# Fitting a minibinder to a MafI family immunity protein

How do you bind a surface where charged and greasy side chains sit side by side? Covering a charge costs it contact with water, while covering a nonpolar group pays off only if the shapes fit. A mostly helical site on a MafI family immunity protein from Stenotrophomonas maltophilia poses both problems to a 70-residue minibinder. All structures and outcomes here are computed predictions, not experimental measurements.

Target sequence: MTPNGAAARCCCVTPTATVCASPPILAMTTDACARLRAIGGLLMDRLPEGRVAIALDLLDRNEIPMALDQLCSDIDECGMALSRAEYLQLCDLNTALGQPVAPATMRRLRKLDGGSA

Starting binder sequence: QTLEIRASHDDRRDLDHVRALVRRTLRQQGRLPERADLLVRITYPSGSVAEFRAHVRLDDGALRVEVRPA

Folding the sequences together gives this model.
Amino acid sequence: MTPNGAAARCCCVTPTATVCASPPILAMTTDACARLRAIGGLLMDRLPEGRVAIALDLLDRNEIPMALDQLCSDIDECGMALSRAEYLQLCDLNTALGQPVAPATMRRLRKLDGGSA
Amino acid sequence: QTLEIRASHDDRRDLDHVRALVRRTLRQQGRLPERADLLVRITYPSGSVAEFRAHVRLDDGALRVEVRPA
């Protein structure tokens, strides 16, 4: 018996990705900006030097994929503790924005969810 | 080696913001050196020029950039 992984439990694989004629991507990008800003706000009190502010500045300049990449890079470099929910939100954003964050970085961020203090 | 950057806005010249700008530029150019020392020259819309030094390395697939005053 083969597990049918094509059943819609993998949101990274969408059958319509190749024919996105109607661009929900534009609506997702606007939503992604709001979501990234919200997550950045939640994390700002926990980064030692306000590094989230740099990512938020990129958001203000409409550099949304780069803002996510920068935020994740700063979390990784600072070793900031993440909750599982925060990590999953960053994963969801990474997928929605076309994987701007390197997979190795996301693997390191996954490990930070055990370091909550 | 020299990295030329044309900034599209005239704000935020602190080292942390410059580090992010350098990292973004290298990634947009597809430049992922294992290790490099760069003289970074940024030209702002006003025409002013700022110079920095950047140490760049590829750490487990992630591009890391450290920036210092020139």
């Amino acid at each position: 018996m083969t597990p049918n992984g094509a059943a819609a439990r993998c949101c990274c694989v969408t059958p319509t990705a190749t024919v996105c004629a109607s661009p929900p991507i534009l609506a997702m990008t606007t939503d992604a900006c709001a979501r990234l800003r919200a997550i950045g706000g939640l994390l700002m009190d926990r980064l030692p030097e306000g590094r989230v502010a740099i990512a938020l500045d990129l958001l203000d300049r409409n550099e949304i994929p780069m803002a996510l990449d920068q935020l994740c890079s700063d979390i990784d470099e600072c070793g900031m503790a993440l909750s599982r929910a925060e990590y999953l939100q960053l994963c969801d954003l990474n997928t929605a924005l076309g994987q701007p964050v390197a997979p190795a970085t996301m693997r390191r961020l996954r490990k930070l969810d055990g370091g909550s203090a | 080696q020299t990295l030329e950057i044309r900034a599209s806005h005239d704000d935020r010249r602190d080292l942390d913001h410059v580090r992010a700008l350098v990292r973004r530029t290298l990634r947009q150019q597809g430049r992922l050196p294992e290790r490099a020392d760069l003289l970074v020259r940024i030209t702002y819309p006003s025409g002013s020029v700022a110079e920095f030094r950047a140490h760049v390395r590829l750490d487990d697939g992630a591009l890391r950039v450290e920036v210092r005053p020139a």

At the start, the binder's first helix relies largely on salt bridges: Arg19 pairs with target Asp74, Arg24 with target Glu63, and both Arg23 and Arg27 with target Asp69. Each mutant is built from the best design so far and compared with it.

## The charged face of the first helix

When arginine 23 changes to tyrosine, predicted affinity moves downward. Tyrosine has no positive charge to maintain the salt bridge with target Asp69, a plausible reason for the loss, although the mutant cannot be placed reliably on the target.

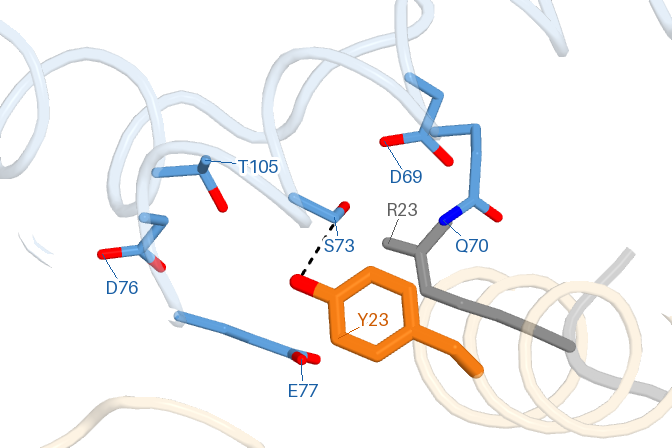
Arginine 23 to tyrosine near target Asp69, Gln70 and Ser73, with the old side chain gray, the new one orange and target residues blue. Here and below, any dashes link polar atoms that lie close in one sampled model; a bond that most other predictions lack is treated as absent in the text.

Judged against the start, changing aspartate 16 to asparagine, aspartate 59 to isoleucine and glycine 61 to serine diminishes predicted binding. Binder Asp16 originally sits near the like charge of target Glu49, while strand residue 59 and loop residue 61 graze target Arg108 and Ala102, respectively. The new arrangement is uncertain, and the old contacts don't explain the loss.

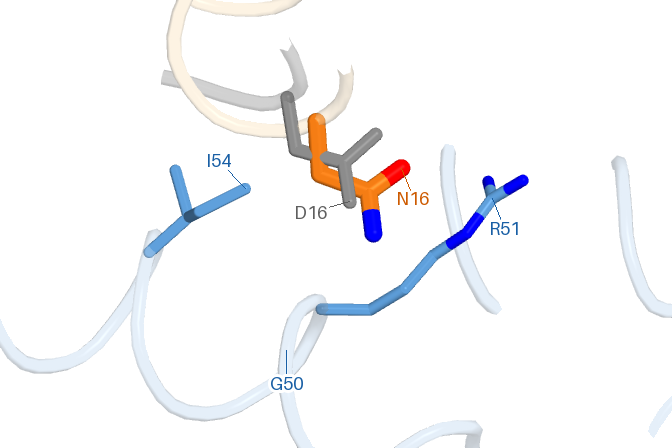
Aspartate 16 to asparagine, with target Gly50, Arg51 and Ile54.

Benchmarked against the start, the mutant with histidine 9 to proline and histidine 17 to methionine ranks about equally for predicted binding. Proline cannot reproduce the loop histidine's hydrogen bond to target Arg61, and binder His17 only brushes target Ile54 and Asp57. With no dependable structure, small effects and cancelling effects look alike. Neither change is kept.

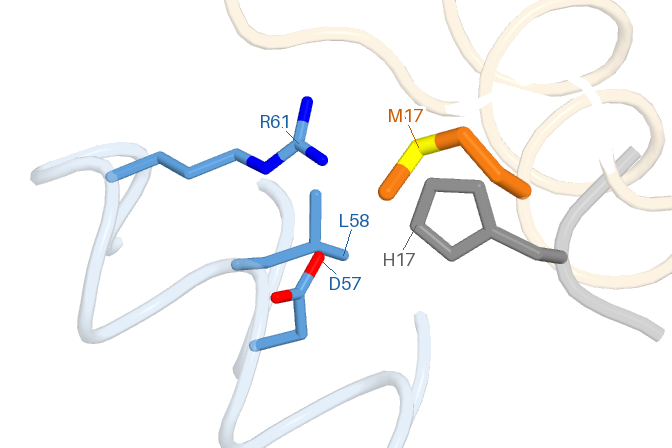
Histidine 17 to methionine, beside target Asp57, Leu58 and Arg61.

Here's my read of the prediction for arginine 27 to tyrosine: probably a loss in affinity. The arginine pairs with target Asp69 and hydrogen bonds to the backbone of target Pro100. A rigid, neutral ring may serve these partners poorly, though its position is unresolved.

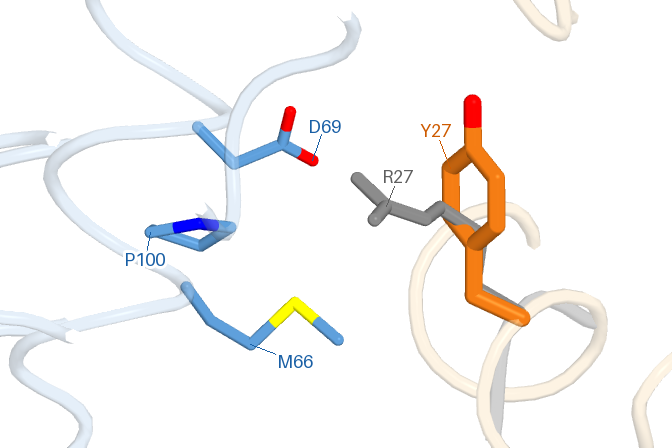
Arginine 27 to tyrosine, overlaid on the earlier pose near target Met66, Asp69 and Pro100.

With histidine 9 to asparagine and arginine 19 to lysine in place, the binder is predicted to underperform the start. Binder His9 hydrogen bonds to target Arg61, and binder Arg19 pairs with target Asp74 despite the nearby positive charge of target Arg51. Both replacements stay polar, so altered reach may matter, but no trustworthy pose confirms this.

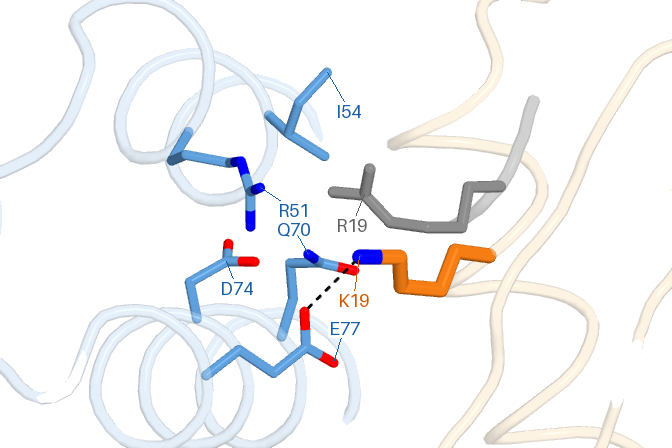
Arginine 19 to lysine, with target Arg51, Gln70 and Asp74.

## The surface around target Met66 and Asp69

Under three helix changes, histidine 17 to methionine, leucine 21 to methionine and arginine 24 to tyrosine, predicted affinity moves upward. Binder Met17 rests against target Asp57 and Leu58, and binder Met21 just reaches target Met66, where leucine has no steady contact. Position 24 trades target Leu58 and the Glu63 salt bridge for a ring lying against target Pro65, Met66 and Asp69.

The binder also shifts, adding hydrogen bonds from its Ser8 to target Glu63 and its Arg23 to target Gln70. Better packing is a reasonable explanation, though no single change can take the credit. All three carry forward.

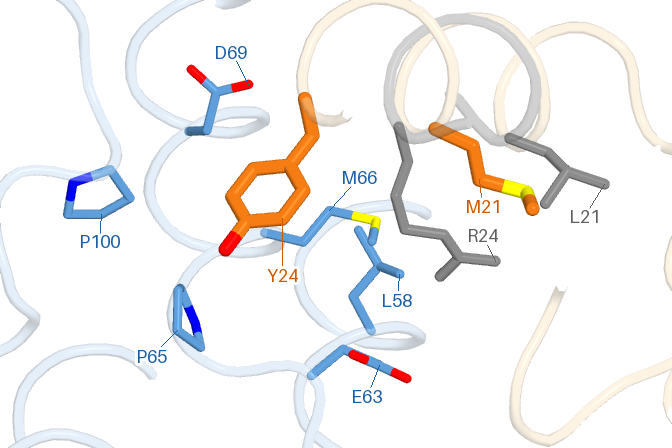
Arginine 24 to tyrosine and leucine 21 to methionine, with target Leu58, Glu63, Pro65, Met66 and Asp69.

Judged against this new best design, changing arginine 23 to tyrosine and arginine 27 to alanine greatly diminishes predicted binding. Binder Arg23 ties together target Asp69, Gln70 and Ser73, while binder Arg27 leans on target Ala102. Disrupting that polar network probably contributes, although the mutant's placement is unclear.

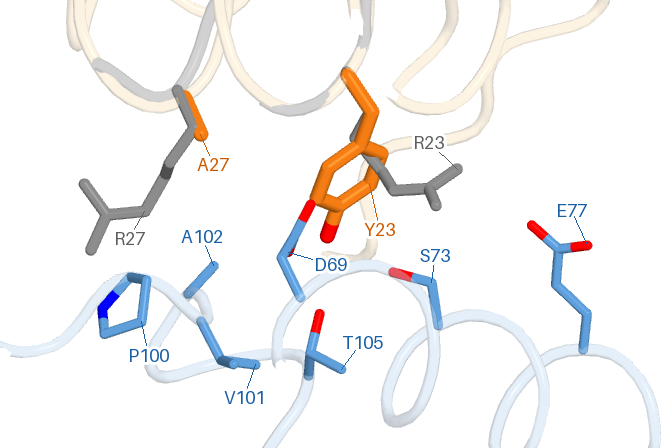
Arginine 23 to tyrosine and arginine 27 to alanine, overlaid on the earlier pose near target Asp69, Ser73 and Ala102.

Benchmarked against the best design so far, the mutant with arginine 12 to methionine and tyrosine 24 to phenylalanine ranks far higher for predicted binding. In the binder's loop, Arg12 pairs with target Asp57 but sits close to the positive target Arg61. Methionine instead lies against that arginine, which also gains a salt bridge from binder Asp11 and packing from binder Met17.

Meanwhile, binder Phe24, lacking the hydroxyl, covers target Pro65, Met66 and Pro100, and binder Met21 settles onto that same methionine. Reduced repulsion and a better nonpolar fit may both help. Both changes are kept.

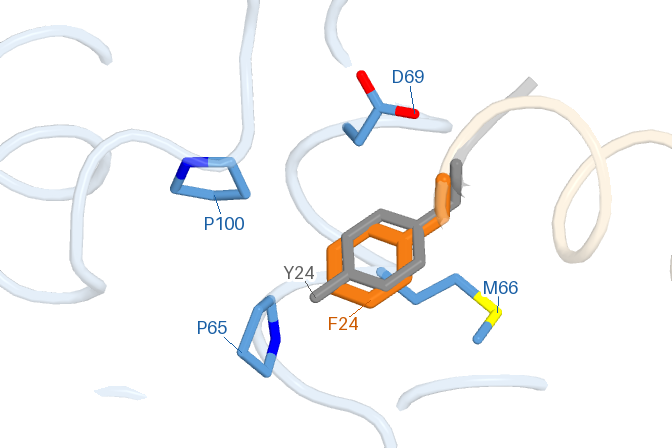
Tyrosine 24 to phenylalanine, among target Pro65, Met66, Asp69 and Pro100.

My read on serine 8 to histidine, aspartate 16 to lysine and arginine 23 to asparagine: a large predicted loss in affinity. Position 8 still hydrogen bonds to target Glu63, and position 16 still touches target Ile54. The short Asn23, however, loses the salt bridge to target Asp69 and hydrogen bonds to target Gln70 and Ser73, making it the leading suspect.

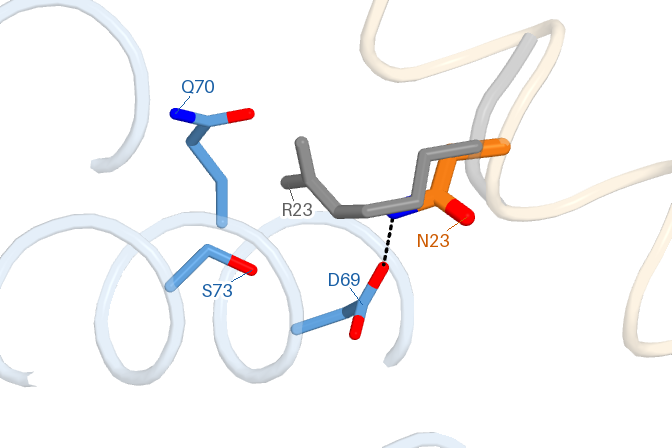
Arginine 23 to asparagine, facing target Asp69, Gln70 and Ser73.

## The loop at target Arg61 and the adjoining helix

With methionine 12 to alanine, glutamine 28 to arginine and serine 48 to threonine in place, the binder falls far below the best design so far in predicted binding. Binder Ala12 scarcely reaches target Arg61, and binder Met17 loses its packing there too. Helix position 28 gives up a faint contact with target Pro100, and strand position 48 has no steady contact either way. Uncovering target Arg61 seems the likeliest cost.

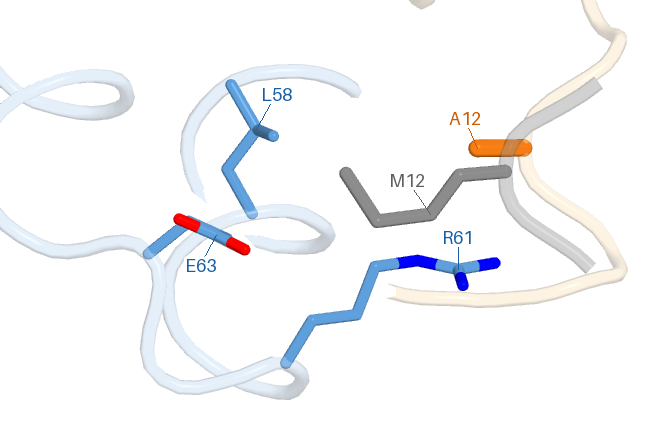
Methionine 12 to alanine, near target Leu58, Arg61 and Glu63.

Under aspartate 11 to glycine, phenylalanine 24 to tryptophan and arginine 64 to aspartate, computed affinity drops sharply. Two salt bridges disappear, one from the binder's loop to target Arg61 and one from its fourth strand to target Asp76. Tryptophan retains the ring's partners and adds target Asp69, so the lost charge pairs may matter more, though its bulk could also hurt.

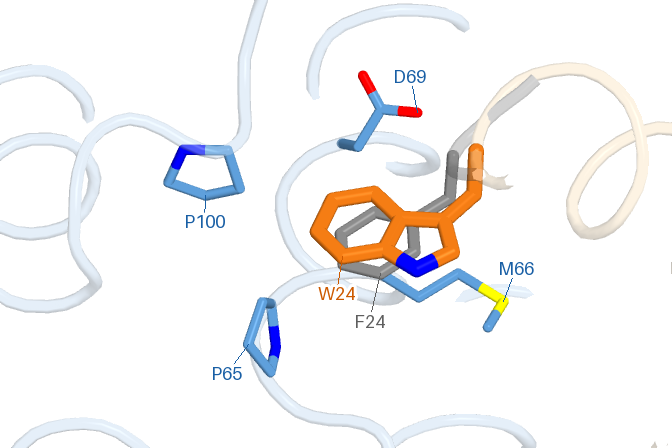
Phenylalanine 24 to tryptophan, with target Pro65, Met66, Asp69 and Pro100.

Judged against the best design so far, changing serine 8 to glycine and arginine 19 to serine gives much weaker predicted binding. Binder Ser8 hydrogen bonds to target Glu63, whereas binder Arg19 by now only skims target Gln70. Glycine might loosen the loop, but without a reliable structure the cause stays open.

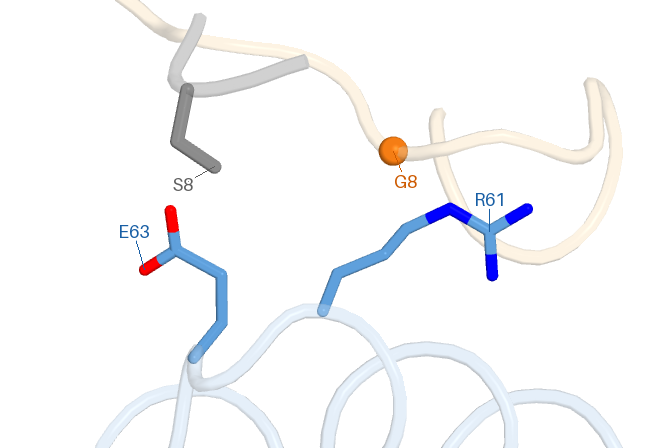
Serine 8 to glycine, overlaid on the earlier pose beside target Arg61 and Glu63.

Benchmarked against the same design, the mutant with arginine 23 to lysine and phenylalanine 24 to proline ranks far lower for predicted binding. Lysine keeps a hydrogen bond to target Ser73 but loses the bonds to target Asp69 and Gln70. Proline makes only glancing contact with target Met66 and Asp69 and, lacking a backbone NH, may also distort the helix.

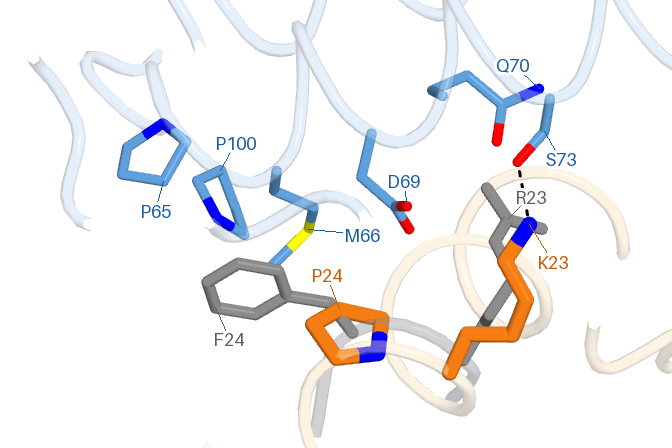
Arginine 23 to lysine and phenylalanine 24 to proline, with target Pro65, Met66, Asp69 and Ser73.

## Along the helix, strand and loop

Here's my read of the prediction for arginine 27 to glutamine: probably a gain in affinity. In the best design so far, this arginine reaches toward target Ala102 and the backbone of target Gln99. Glutamine instead hydrogen bonds to target Asp69, which may suit a shorter polar side chain, and binder Arg64 gains packing against target Glu77. The change carries forward.

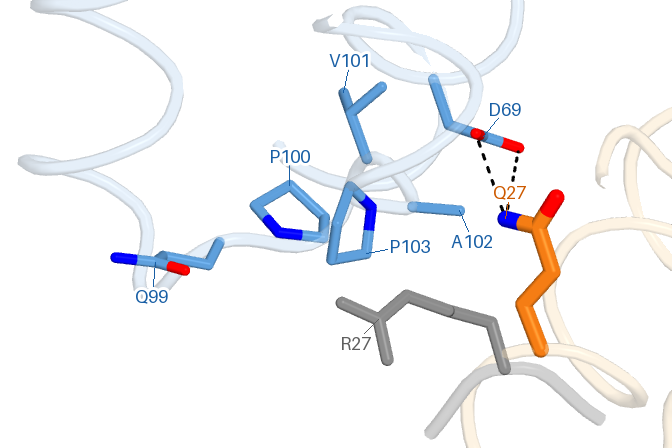
Arginine 27 to glutamine, near target Asp69, Gln99 and Ala102.

With phenylalanine 52 changed to tyrosine, the binder roughly matches the best design so far in predicted binding. Neither ring on this third-strand position makes lasting contact with the target, which probably explains the tie. Phenylalanine stays.

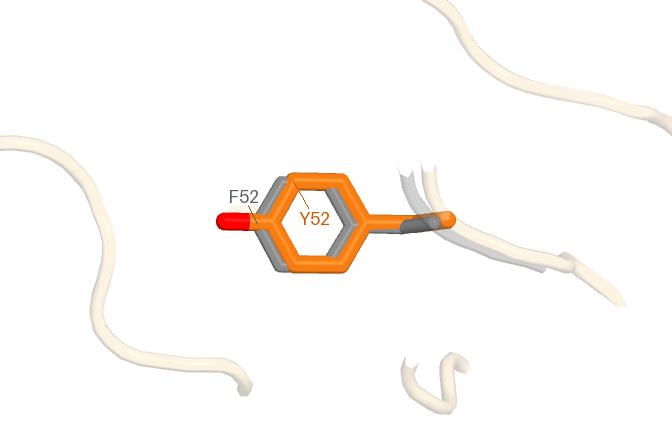
Phenylalanine 52 to tyrosine, with no target residue close enough to draw.

When methionine 12 changes to aspartate, modelled affinity moves downward. The aspartate still lies against target Arg61 and even forms a salt bridge with it, but binder Asp11 loses its own. The new charge also sits near the negative target Asp57, so the loop appears to swap one bridge for another while adding repulsion.

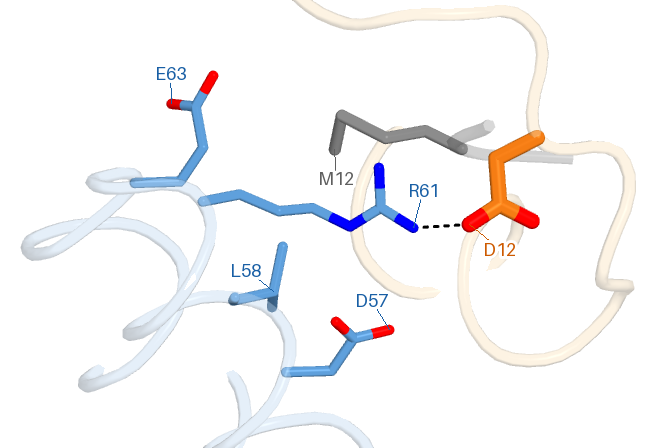
Methionine 12 to aspartate, among target Asp57, Leu58, Arg61 and Glu63.

Judged against the best design so far, changing aspartate 11 to serine, alanine 20 to aspartate and phenylalanine 24 to histidine greatly reduces expected binding. Together they remove a charged partner for target Arg61, put a charge where alanine fits against target Gln70, and make the ring at target Pro65 and Met66 more polar. Any of these could hurt, and the resulting geometry is uncertain.

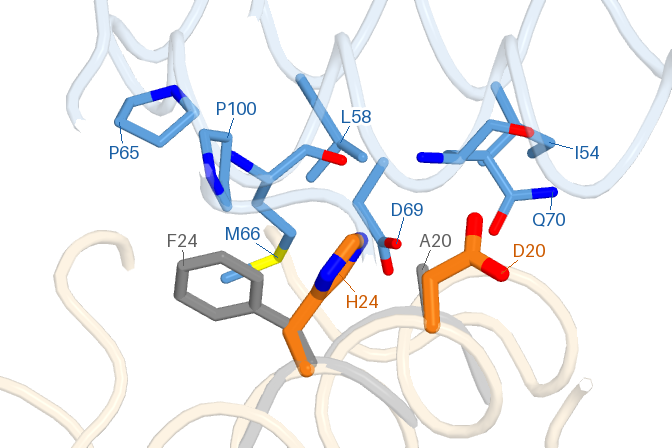
Phenylalanine 24 to histidine and alanine 20 to aspartate, overlaid on the earlier pose near target Pro65, Met66 and Gln70.

Benchmarked against the best design so far, the serine 8 to histidine mutant ranks about equally for predicted binding. Histidine preserves the hydrogen bond to target Glu63 and adds packing there without evident benefit, so serine stays. This suggests that the earlier mutant containing His8 suffers from its changes at positions 16 or 23.

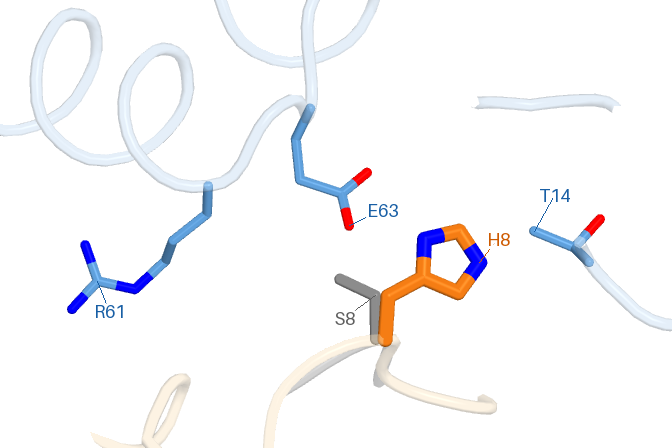
Serine 8 to histidine, with target Thr14, Arg61 and Glu63.

## The whole interface

The best design overall carries Met12, Met17, Met21, Phe24 and Gln27, and its predicted binding is far better than that of the start.

Final binder sequence: QTLEIRASHDDMRDLDMVRAMVRFTLQQQGRLPERADLLVRITYPSGSVAEFRAHVRLDDGALRVEVRPA

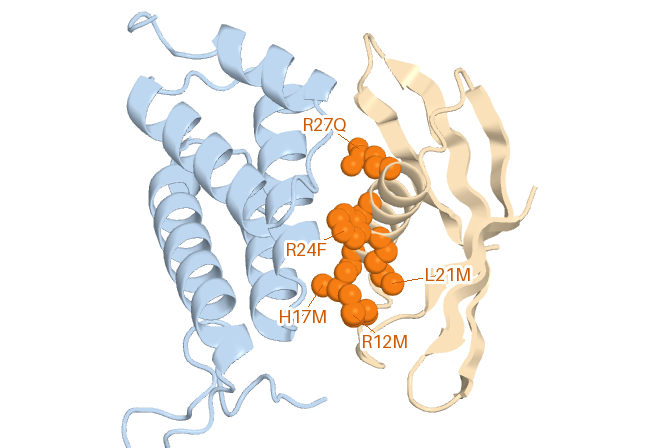
The final complex, with the target pale blue, the binder pale orange and side chains that differ from the start as orange spheres.

The predictions favor nonpolar packing surrounded by well-placed polar groups. On the binder's helix, that means phenylalanine at 24 against target Pro65 and Met66, methionines at 17 and 21 against target Leu58 and Met66, and a small alanine at 20 against target Gln70. Target Asp69 is best served by arginine at 23 and glutamine at 27.

In the binder's loop, they favor a long, neutral side chain at 12 and aspartate at 11, both meeting target Arg61, with a hydrogen bond donor at 8 for target Glu63. Farther away, binder Arg64 pairs with target Asp76 and Glu77, and binder Asp60 with target Arg108.

The clearest things to avoid, each tested alone, are tyrosine at 23 or 27 and aspartate at 12. Combined changes also argue, less directly, against shortening the side chains at 12 and 23, putting proline or histidine at 24, or removing the salt bridges at 11 and 64.